A binder for this site on a Flavobacteriaceae dehydrogenase faces a mixed chemical problem: it must cover hydrophobic side chains from helices and strands while accommodating the charged and polar groups around them. All structures and binding outcomes here are computational predictions, and none has been measured.

Target sequence: MSKNILLIGGSHGIGNAIVRHMHGDNNLFVASRENENLPDGVTHISFDALTDELDTSALPESLDGFVYCPGSINLKPFKMLKQQHFEDDMNINFFSMLKVTRAVLPLLTKEGTSSMVYFSTVAVGTGMPFHTSVAAAKGAIEGFAKALAAEYAPTIRVNVIAPHR

Starting sequence of the 88-residue minibinder: MPDEIIEVVERPIGDRPYRFELRALDEDRRRLVVEVDDPDPAASAAPVSLAIDDVFPESLSGRVVTESVVDVPDGRVAVWEEVYRRAD

Backbone model:
Amino acid sequence: MSKNILLIGGSHGIGNAIVRHMHGDNNLFVASRENENLPDGVTHISFDALTDELDTSALPESLDGFVYCPGSINLKPFKMLKQQHFEDDMNINFFSMLKVTRAVLPLLTKEGTSSMVYFSTVAVGTGMPFHTSVAAAKGAIEGFAKALAAEYAPTIRVNVIAPHR
Amino acid sequence: MPDEIIEVVERPIGDRPYRFELRALDEDRRRLVVEVDDPDPAASAAPVSLAIDDVFPESLSGRVVTESVVDVPDGRVAVWEEVYRRAD
Repeated sequence: MSKNILLIGGSHGIGNAIVRHMHGDNNLFVASRENENLPDGVTHISFDALTDELDTSALPESLDGFVYCPGSINLKPFKMLKQQHFEDDMNINFFSMLKVTRAVLPLLTKEGTSSMVYFSTVAVGTGMPFHTSVAAAKGAIEGFAKALAAEYAPTIRVNVIAPHR
Repeated sequence: MPDEIIEVVERPIGDRPYRFELRALDEDRRRLVVEVDDPDPAASAAPVSLAIDDVFPESLSGRVVTESVVDVPDGRVAVWEEVYRRAD
């Protein structure tokens, strides 16, 4: 059965790979800065996660899936990281994610069950040199996602994928 | 208690074959192991999460993911492990 799936950041990288994998069987909506590299039939919504509010009027009344792909990586020894580097990572990885999640959540609770997908890194679990900023931001995502999963079960499934870089 | 396979499903997502193994960790918890022949398995993990309730409509009913681990061994089939527990 075809699903309505919203992806944030599906024009490049891992998000585009997901779009290419799933667009044939599903109704995909991609909210991103650019619409290059999107297959035919994918609906594009112009959106910058750092600066914009997501326009949900362009979305169907209900969503079956949500994927948040935006992120940044500041890899430096802790002594070389400035406060601003930590703030930048938290803004794109976590706070922008919170704003979008809040905007789309009503669409994920209207019909049946739905799924939300976030991305972390193996560095959160294993501890890796030079990862203090990115691991902190991704750890915040993991903590948030676990709490959200518990709060909305069984209506919304919430997963965090921690790929190797 | 040893990991015991409860159910195995083989089906495609998109144009790729997936093998899903649902395992019992104990009376309450389940582990999902997913195999796909894909050199970019991080991109394959999101489709699994979005489809998993269709694959196991009864066995995972009322359960939540408490852990999600994607292990991508170089030159091997990607393996996803997720731990599921009851919502209540």

Each candidate is compared with the parent sequence, the best design so far. Replacements are always in the binder, while three-letter residue names refer to the target unless marked otherwise. Because replacements come in pairs, explanations are inferences.

The first candidate changes aspartate 40 to arginine, in a loop grazing Ala17, and isoleucine 52 to proline, in a helix where it rests against Arg157. It ranks far worse and is discarded. No reliable pose emerges, perhaps because proline disrupts the helix.

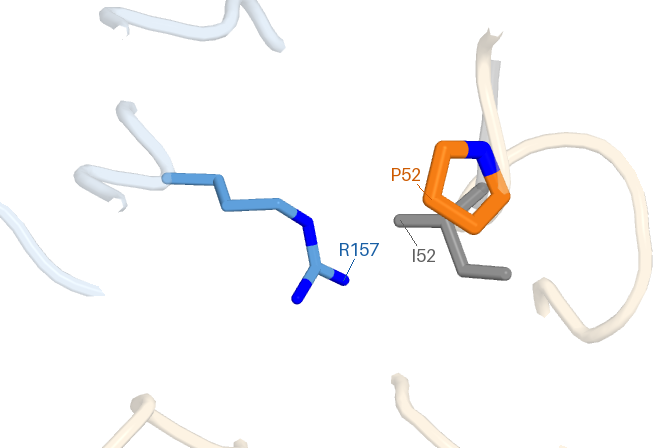
Isoleucine 52 to proline, overlaid on the parent's pose near Arg157, with the old side chain gray, the new one orange and target residues blue. The close-ups each come from a single predicted structure, whose polar contacts are dashed; the text follows the consensus of the predictions, so the two can differ.

Serine 44 to aspartate, beside His21, is paired with serine 68 to asparagine, where the serine hydrogen-bonds to the Val160 backbone. The predicted effect is positive, and this becomes the parent sequence. Neither new side chain makes substantial contact, although binder Ala42 gains packing against Ile14, so the cause is unclear.

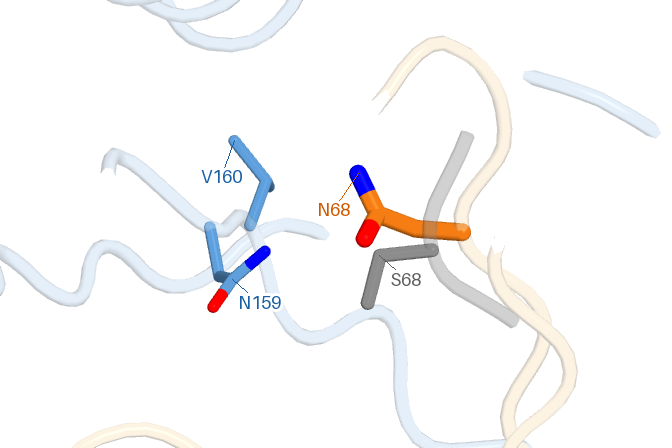
Serine 68 to asparagine, with Asn159 and Val160.

Next come serine 49 to alanine and valine 64 to arginine. The helical serine hydrogen-bonds to Asn159, and the loop valine touches Ala149 and Ala153. The ranking hardly moves, so the parent stays. Alanine makes a backbone hydrogen bond to Ser115 and arginine extends to Ala150, possibly offsetting the lost Asn159 bond.

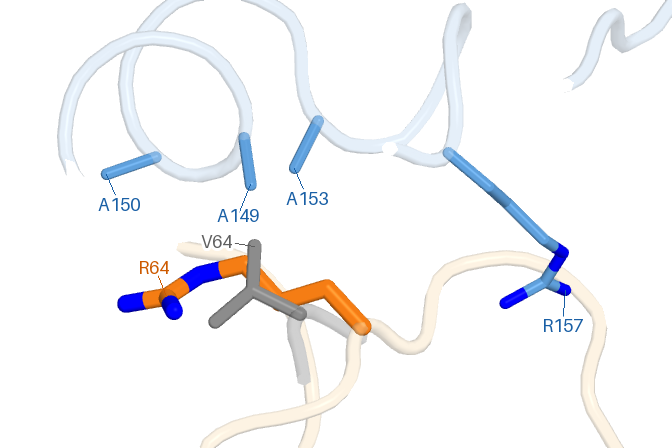
Valine 64 to arginine, with Ala149, Ala150, Ala153 and Arg157.

Glycine 14, whose backbone bonds to Asp25, and tyrosine 18, which packs against and hydrogen-bonds to His21, are the next sites: glycine 14 to glutamine and tyrosine 18 to valine. The pair is predicted to be severely damaging and is dropped. No dependable pose results; valine may be too short to replace the aromatic ring.

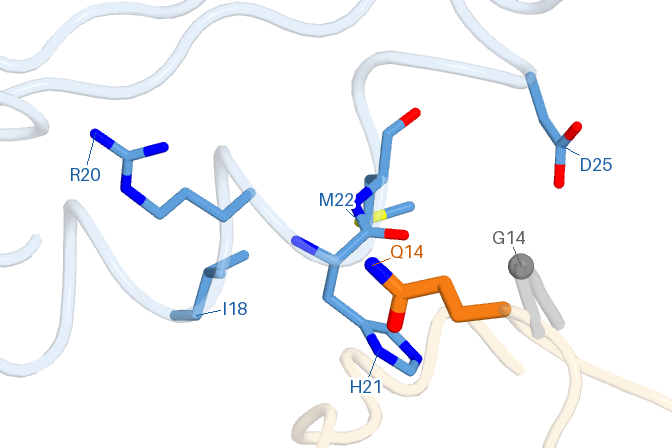
Glycine 14 to glutamine, overlaid on the parent's pose near His21, Met22 and Asp25.

Serine 49 to lysine alters the partner of Asn159, while aspartate 53 to phenylalanine removes a salt bridge to Arg157. The modelled interface deteriorates sharply, and the parent stands. Lysine keeps the hydrogen bond and reaches Ile161, and phenylalanine lies against Arg157, but binder Ile52 loses that contact. Added bulk and positive charge may fit poorly near the arginine.

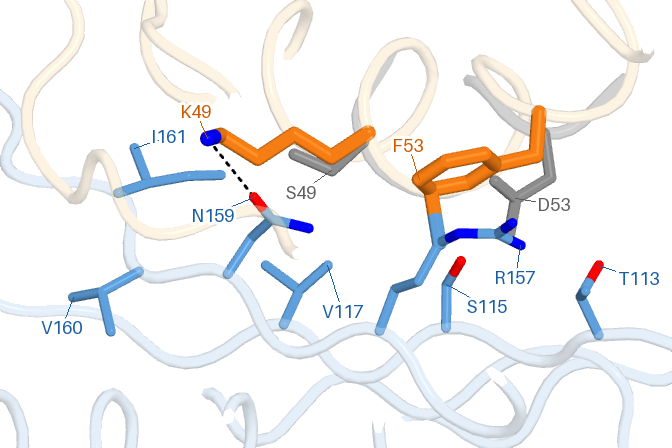
Serine 49 to lysine and aspartate 53 to phenylalanine, with Arg157, Asn159 and Ile161.

Proline 47 to methionine changes a helix residue lying against His21 and Met22; valine 65 to threonine changes a loop residue skimming Arg157 through Asn159. This candidate is superior by the score and becomes the parent. Methionine adds Ile18 to its contacts, threonine hydrogen-bonds to Asn159, and binder Asp15 engages His21. Flexible hydrophobic packing and a new polar bond could both contribute.

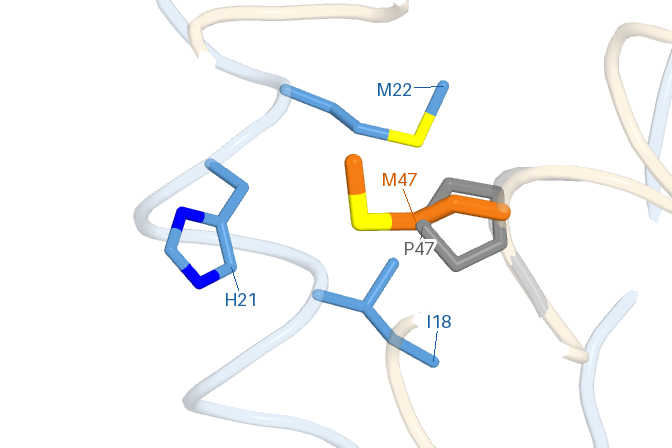
Proline 47 to methionine, with Ile18, His21 and Met22.

The next candidate combines leucine 50 to glutamate with valine 70 to tryptophan. The leucine sits against Ile5, Gly65, Val67 and Val117, and the strand valine brushes Ile161, Ala162 and His164. The predicted effect is strongly negative, so both are rejected. Glutamate bonds to Ser115 but puts a charge on a hydrophobic patch, a likely penalty. Tryptophan finds no stable partner, and binder backbone bonds to Arg157 disappear.

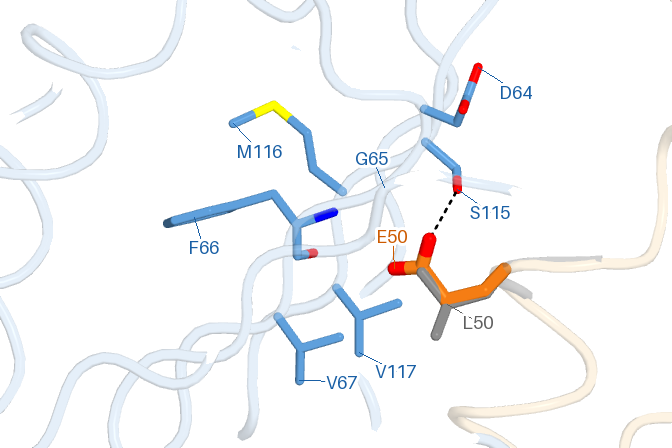
Leucine 50 to glutamate, with Gly65, Val67, Ser115 and Val117.

Aspartate 53 to alanine removes bonds to Thr113 and Arg157, and threonine 65 to proline removes one to Asn159. The pair is predicted to be tolerated, without displacing the parent. Both new residues make only light contact, but binder Asn68 gains hydrogen bonds to the backbone of Ala145 and Val158, which may compensate.

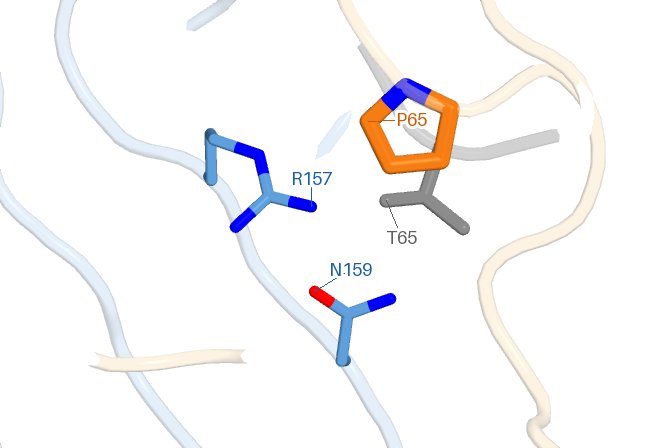
Threonine 65 to proline, with Arg157 and Asn159.

Alanine 46 to isoleucine enlarges a helix residue facing Ile18, and alanine 87 to valine enlarges a loop residue touching Ala153. The candidate ranks worse and is set aside. The binder shifts: isoleucine now meets Ile5, Met22, Val67 and Val117, valine has no lasting contact, and binder Asp15 leaves His21. The extra bulk seems to require a different seating.

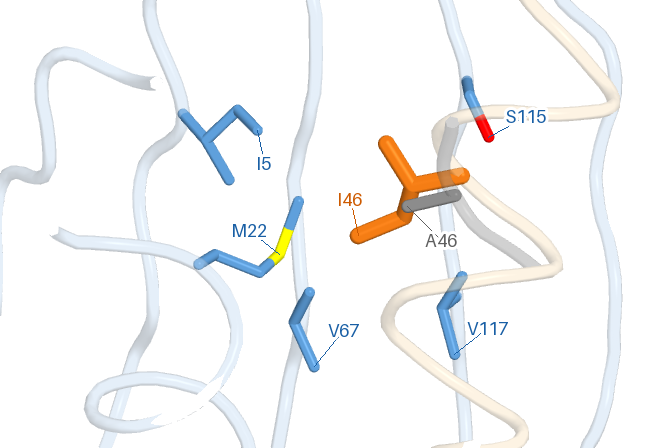
Alanine 46 to isoleucine, with the old binder overlaid on the new pose near Ile5, Met22, Val67 and Val117.

Aspartate 40 to glutamate lengthens a side chain grazing Ala17 and His21, while alanine 46 to glycine removes the methyl against Ile18. The predicted effect is neutral, and the parent is retained. Glutamate forms a salt bridge with Arg20 and a hydrogen bond to His21, perhaps balancing glycine's sparser packing.

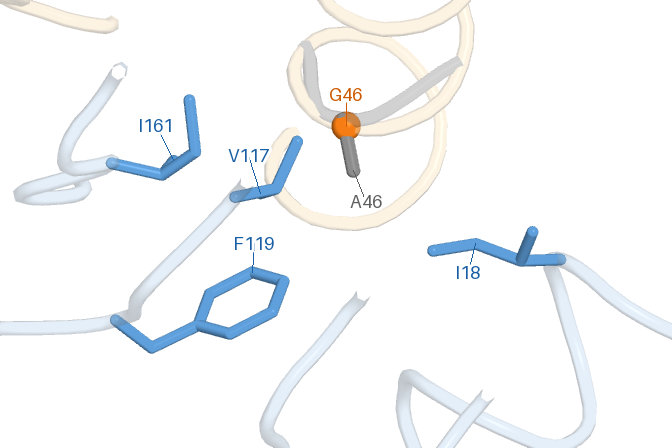
Alanine 46 to glycine, with Ile18, Val117, Phe119 and Ile161.

Alanine 45 to lysine and alanine 46 to leucine replace neighbors that touch Ile161 and Ile18, respectively. The result is far inferior by the score and goes no further. Lysine still meets Ile161, and leucine adds Val67, Val117 and Ile161, yet binder Leu50 loses Gly65 and binder Leu60 loses Arg157. Larger residues may prevent the helix from settling closely.

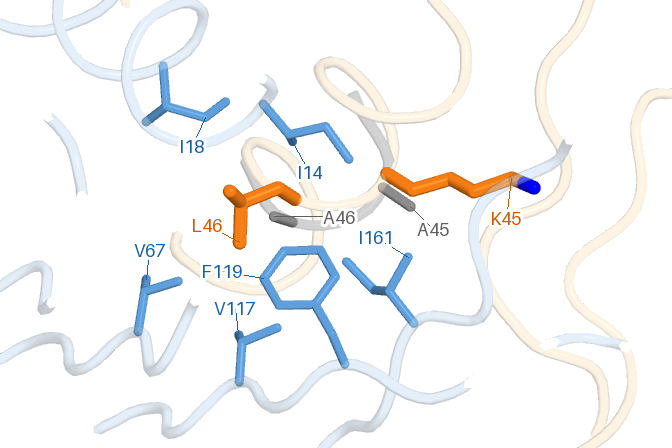
Alanine 45 to lysine and alanine 46 to leucine, with Ile18, Val67, Val117 and Ile161.

Alanine 43 to tyrosine, lightly touching Ile14, Ala17 and Ile18, accompanies valine 70 to alanine, near Ile161, Ala162 and His164. The modelled interface deteriorates, leaving the parent in place. Tyrosine packs along the target helix and hydrogen-bonds to His21, but binder Ala42 and Ala46 lose packing, suggesting crowding. The new alanine only brushes His164.

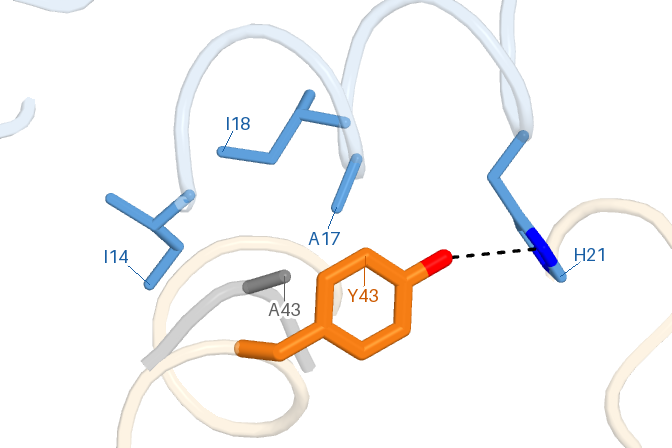
Alanine 43 to tyrosine, with Ile14, Ala17, Ile18 and His21.

Glycine 14 to serine acts on a loop skirting His21, Met22 and Asp25, and valine 72 to threonine on a residue without persistent contacts. The candidate ranks level with the parent and is not adopted. Serine hydrogen-bonds to Asp25 and Asn26, while threonine stays unengaged. Binder Met47 loses Ile18 and binder Asp15 loses a bond to His21, possibly cancelling the gain.

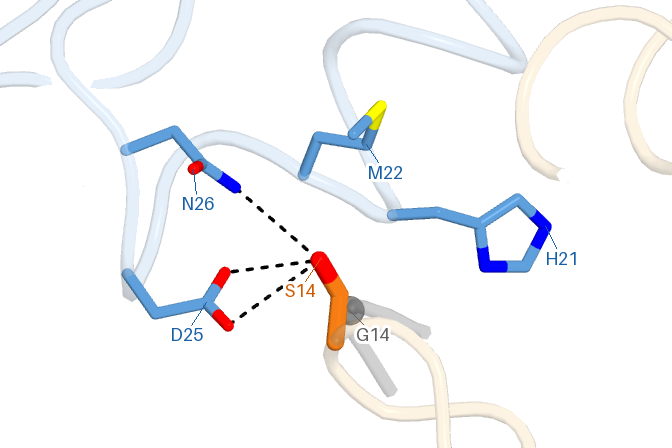
Glycine 14 to serine, with His21, Met22, Asp25 and Asn26.

Leucine 50 to arginine, on the patch around Val67 and Val117, comes with aspartate 54 to glutamate, at a salt bridge to Lys3. The predicted effect is very negative, and neither is kept. There is no trustworthy pose to inspect. Since glutamate preserves its position's charge, a charged residue replacing leucine is the likelier cause.

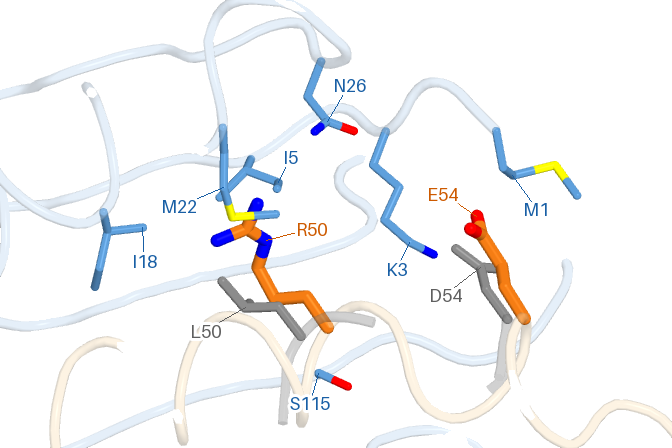
Leucine 50 to arginine and aspartate 54 to glutamate, overlaid on the parent's pose near Lys3, Ile5, Met22 and Ser115.

Alanine 43 to tryptophan and alanine 46 to asparagine both change small residues near Ile18. This candidate ranks much worse and is abandoned. The binder moves, bringing tryptophan to Ile5, Met22, Asn26 and Leu28 and asparagine to Ser115, while binder Asp15 loses His21. The original fit apparently has little room for this pair.

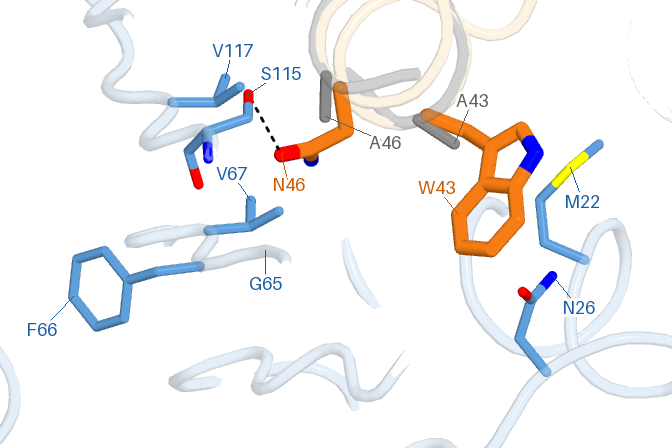
Alanine 43 to tryptophan and alanine 46 to asparagine, with the old binder overlaid on the new pose near Met22, Asn26 and Ser115.

Proline 41 to alanine changes a residue with no consistent partner, and asparagine 68 to serine restores the starting residue beside Asn159, Val160 and Ile161. The score shows no real difference, so the parent remains. Serine bonds to Val160 backbone to backbone, suggesting that asparagine's side chain is not essential.

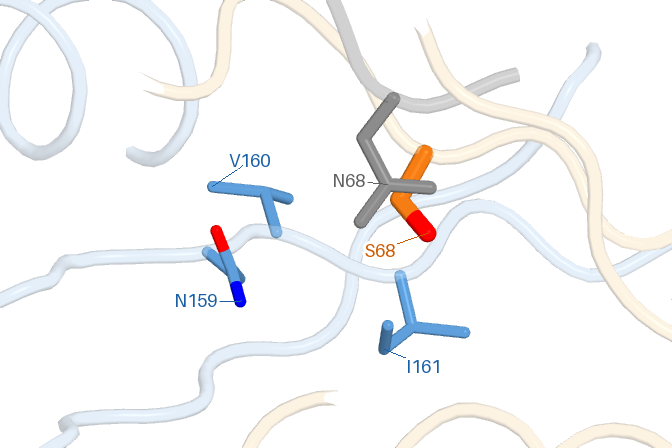
Asparagine 68 to serine, with Asn159, Val160 and Ile161.

Serine 49 to alanine and valine 64 to arginine return, now in a parent carrying methionine 47 and threonine 65. Here the serine's backbone bonds to Ser115 and the valine touches Ala153. The pair is predicted to be advantageous and becomes the parent. Alanine keeps the backbone bond, and arginine's long side chain covers Ala150 as well as Ala153. This time serine has no Asn159 bond to give up, which may explain the different outcome.

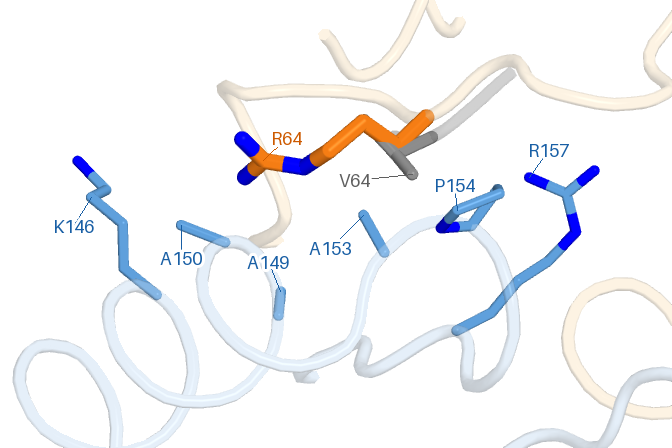
Valine 64 to arginine, with Lys146, Ala150, Ala153 and Arg157.

Alanine 42 to methionine enlarges a residue against Ile14 and Pro163, and valine 72 to proline alters a loop brushing Ile161, Ala162 and His164. The candidate is inferior by the score and is rejected. Methionine adds Phe119, Ile161 and Ala162, and proline meets His164, but binder Val70 loses its packing on Ile161. Either replacement could disturb the nearby strand.

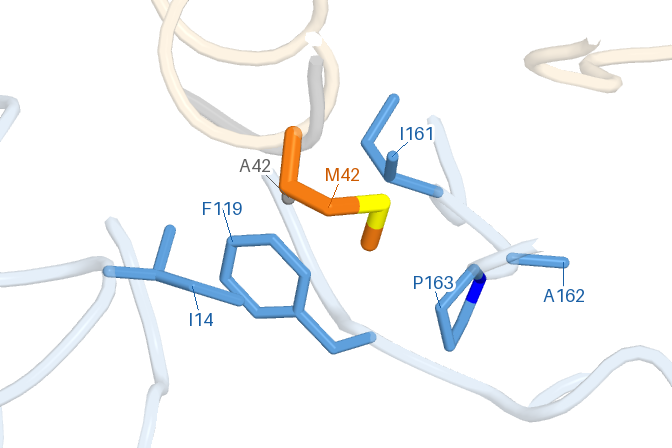
Alanine 42 to methionine, with Ile14, Phe119, Ile161, Ala162 and Pro163.

The best design overall carries serine 44 to aspartate, proline 47 to methionine, serine 49 to alanine, valine 64 to arginine, valine 65 to threonine and serine 68 to asparagine. It ranks far better than the start, and its interface is predicted with confidence.

Final sequence: MPDEIIEVVERPIGDRPYRFELRALDEDRRRLVVEVDDPDPAADAAMVALAIDDVFPESLSGRRTTENVVDVPDGRVAVWEEVYRRAD

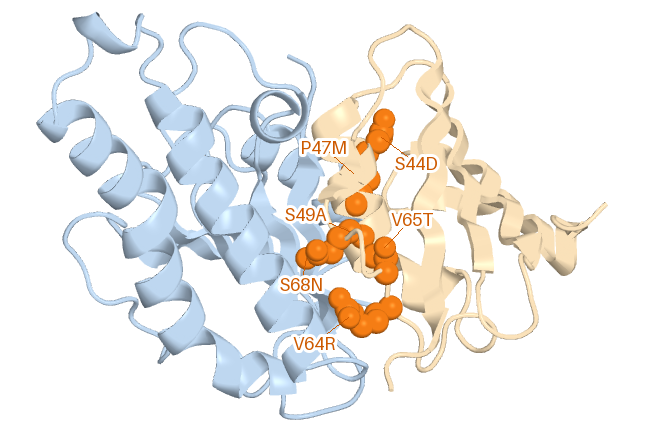
The final complex, with the target pale blue, the binder pale orange and side chains that differ from the start as orange spheres.

The predictions favor a closely seated binder helix with small residues at 42, 43, 45, 46 and 49, methionine at 47 against His21 and Met22, and leucine at 50 against Val67 and Val117. Around this core, the favored design has aspartates 53 and 54 facing Arg157 and Lys3, although the first can be lost without a predicted cost when paired with proline at 65. Binder Asp15 holds His21, binder Arg64 covers Ala150 and Ala153, and binder Asn68 and Val70 hydrogen-bond along the target backbone from Val158 to Ala162.

With the caution that every replacement had a partner, the predictions argue against charge at 50, proline at 52 and bulk at the helix's small positions, where added contacts repeatedly come with losses elsewhere.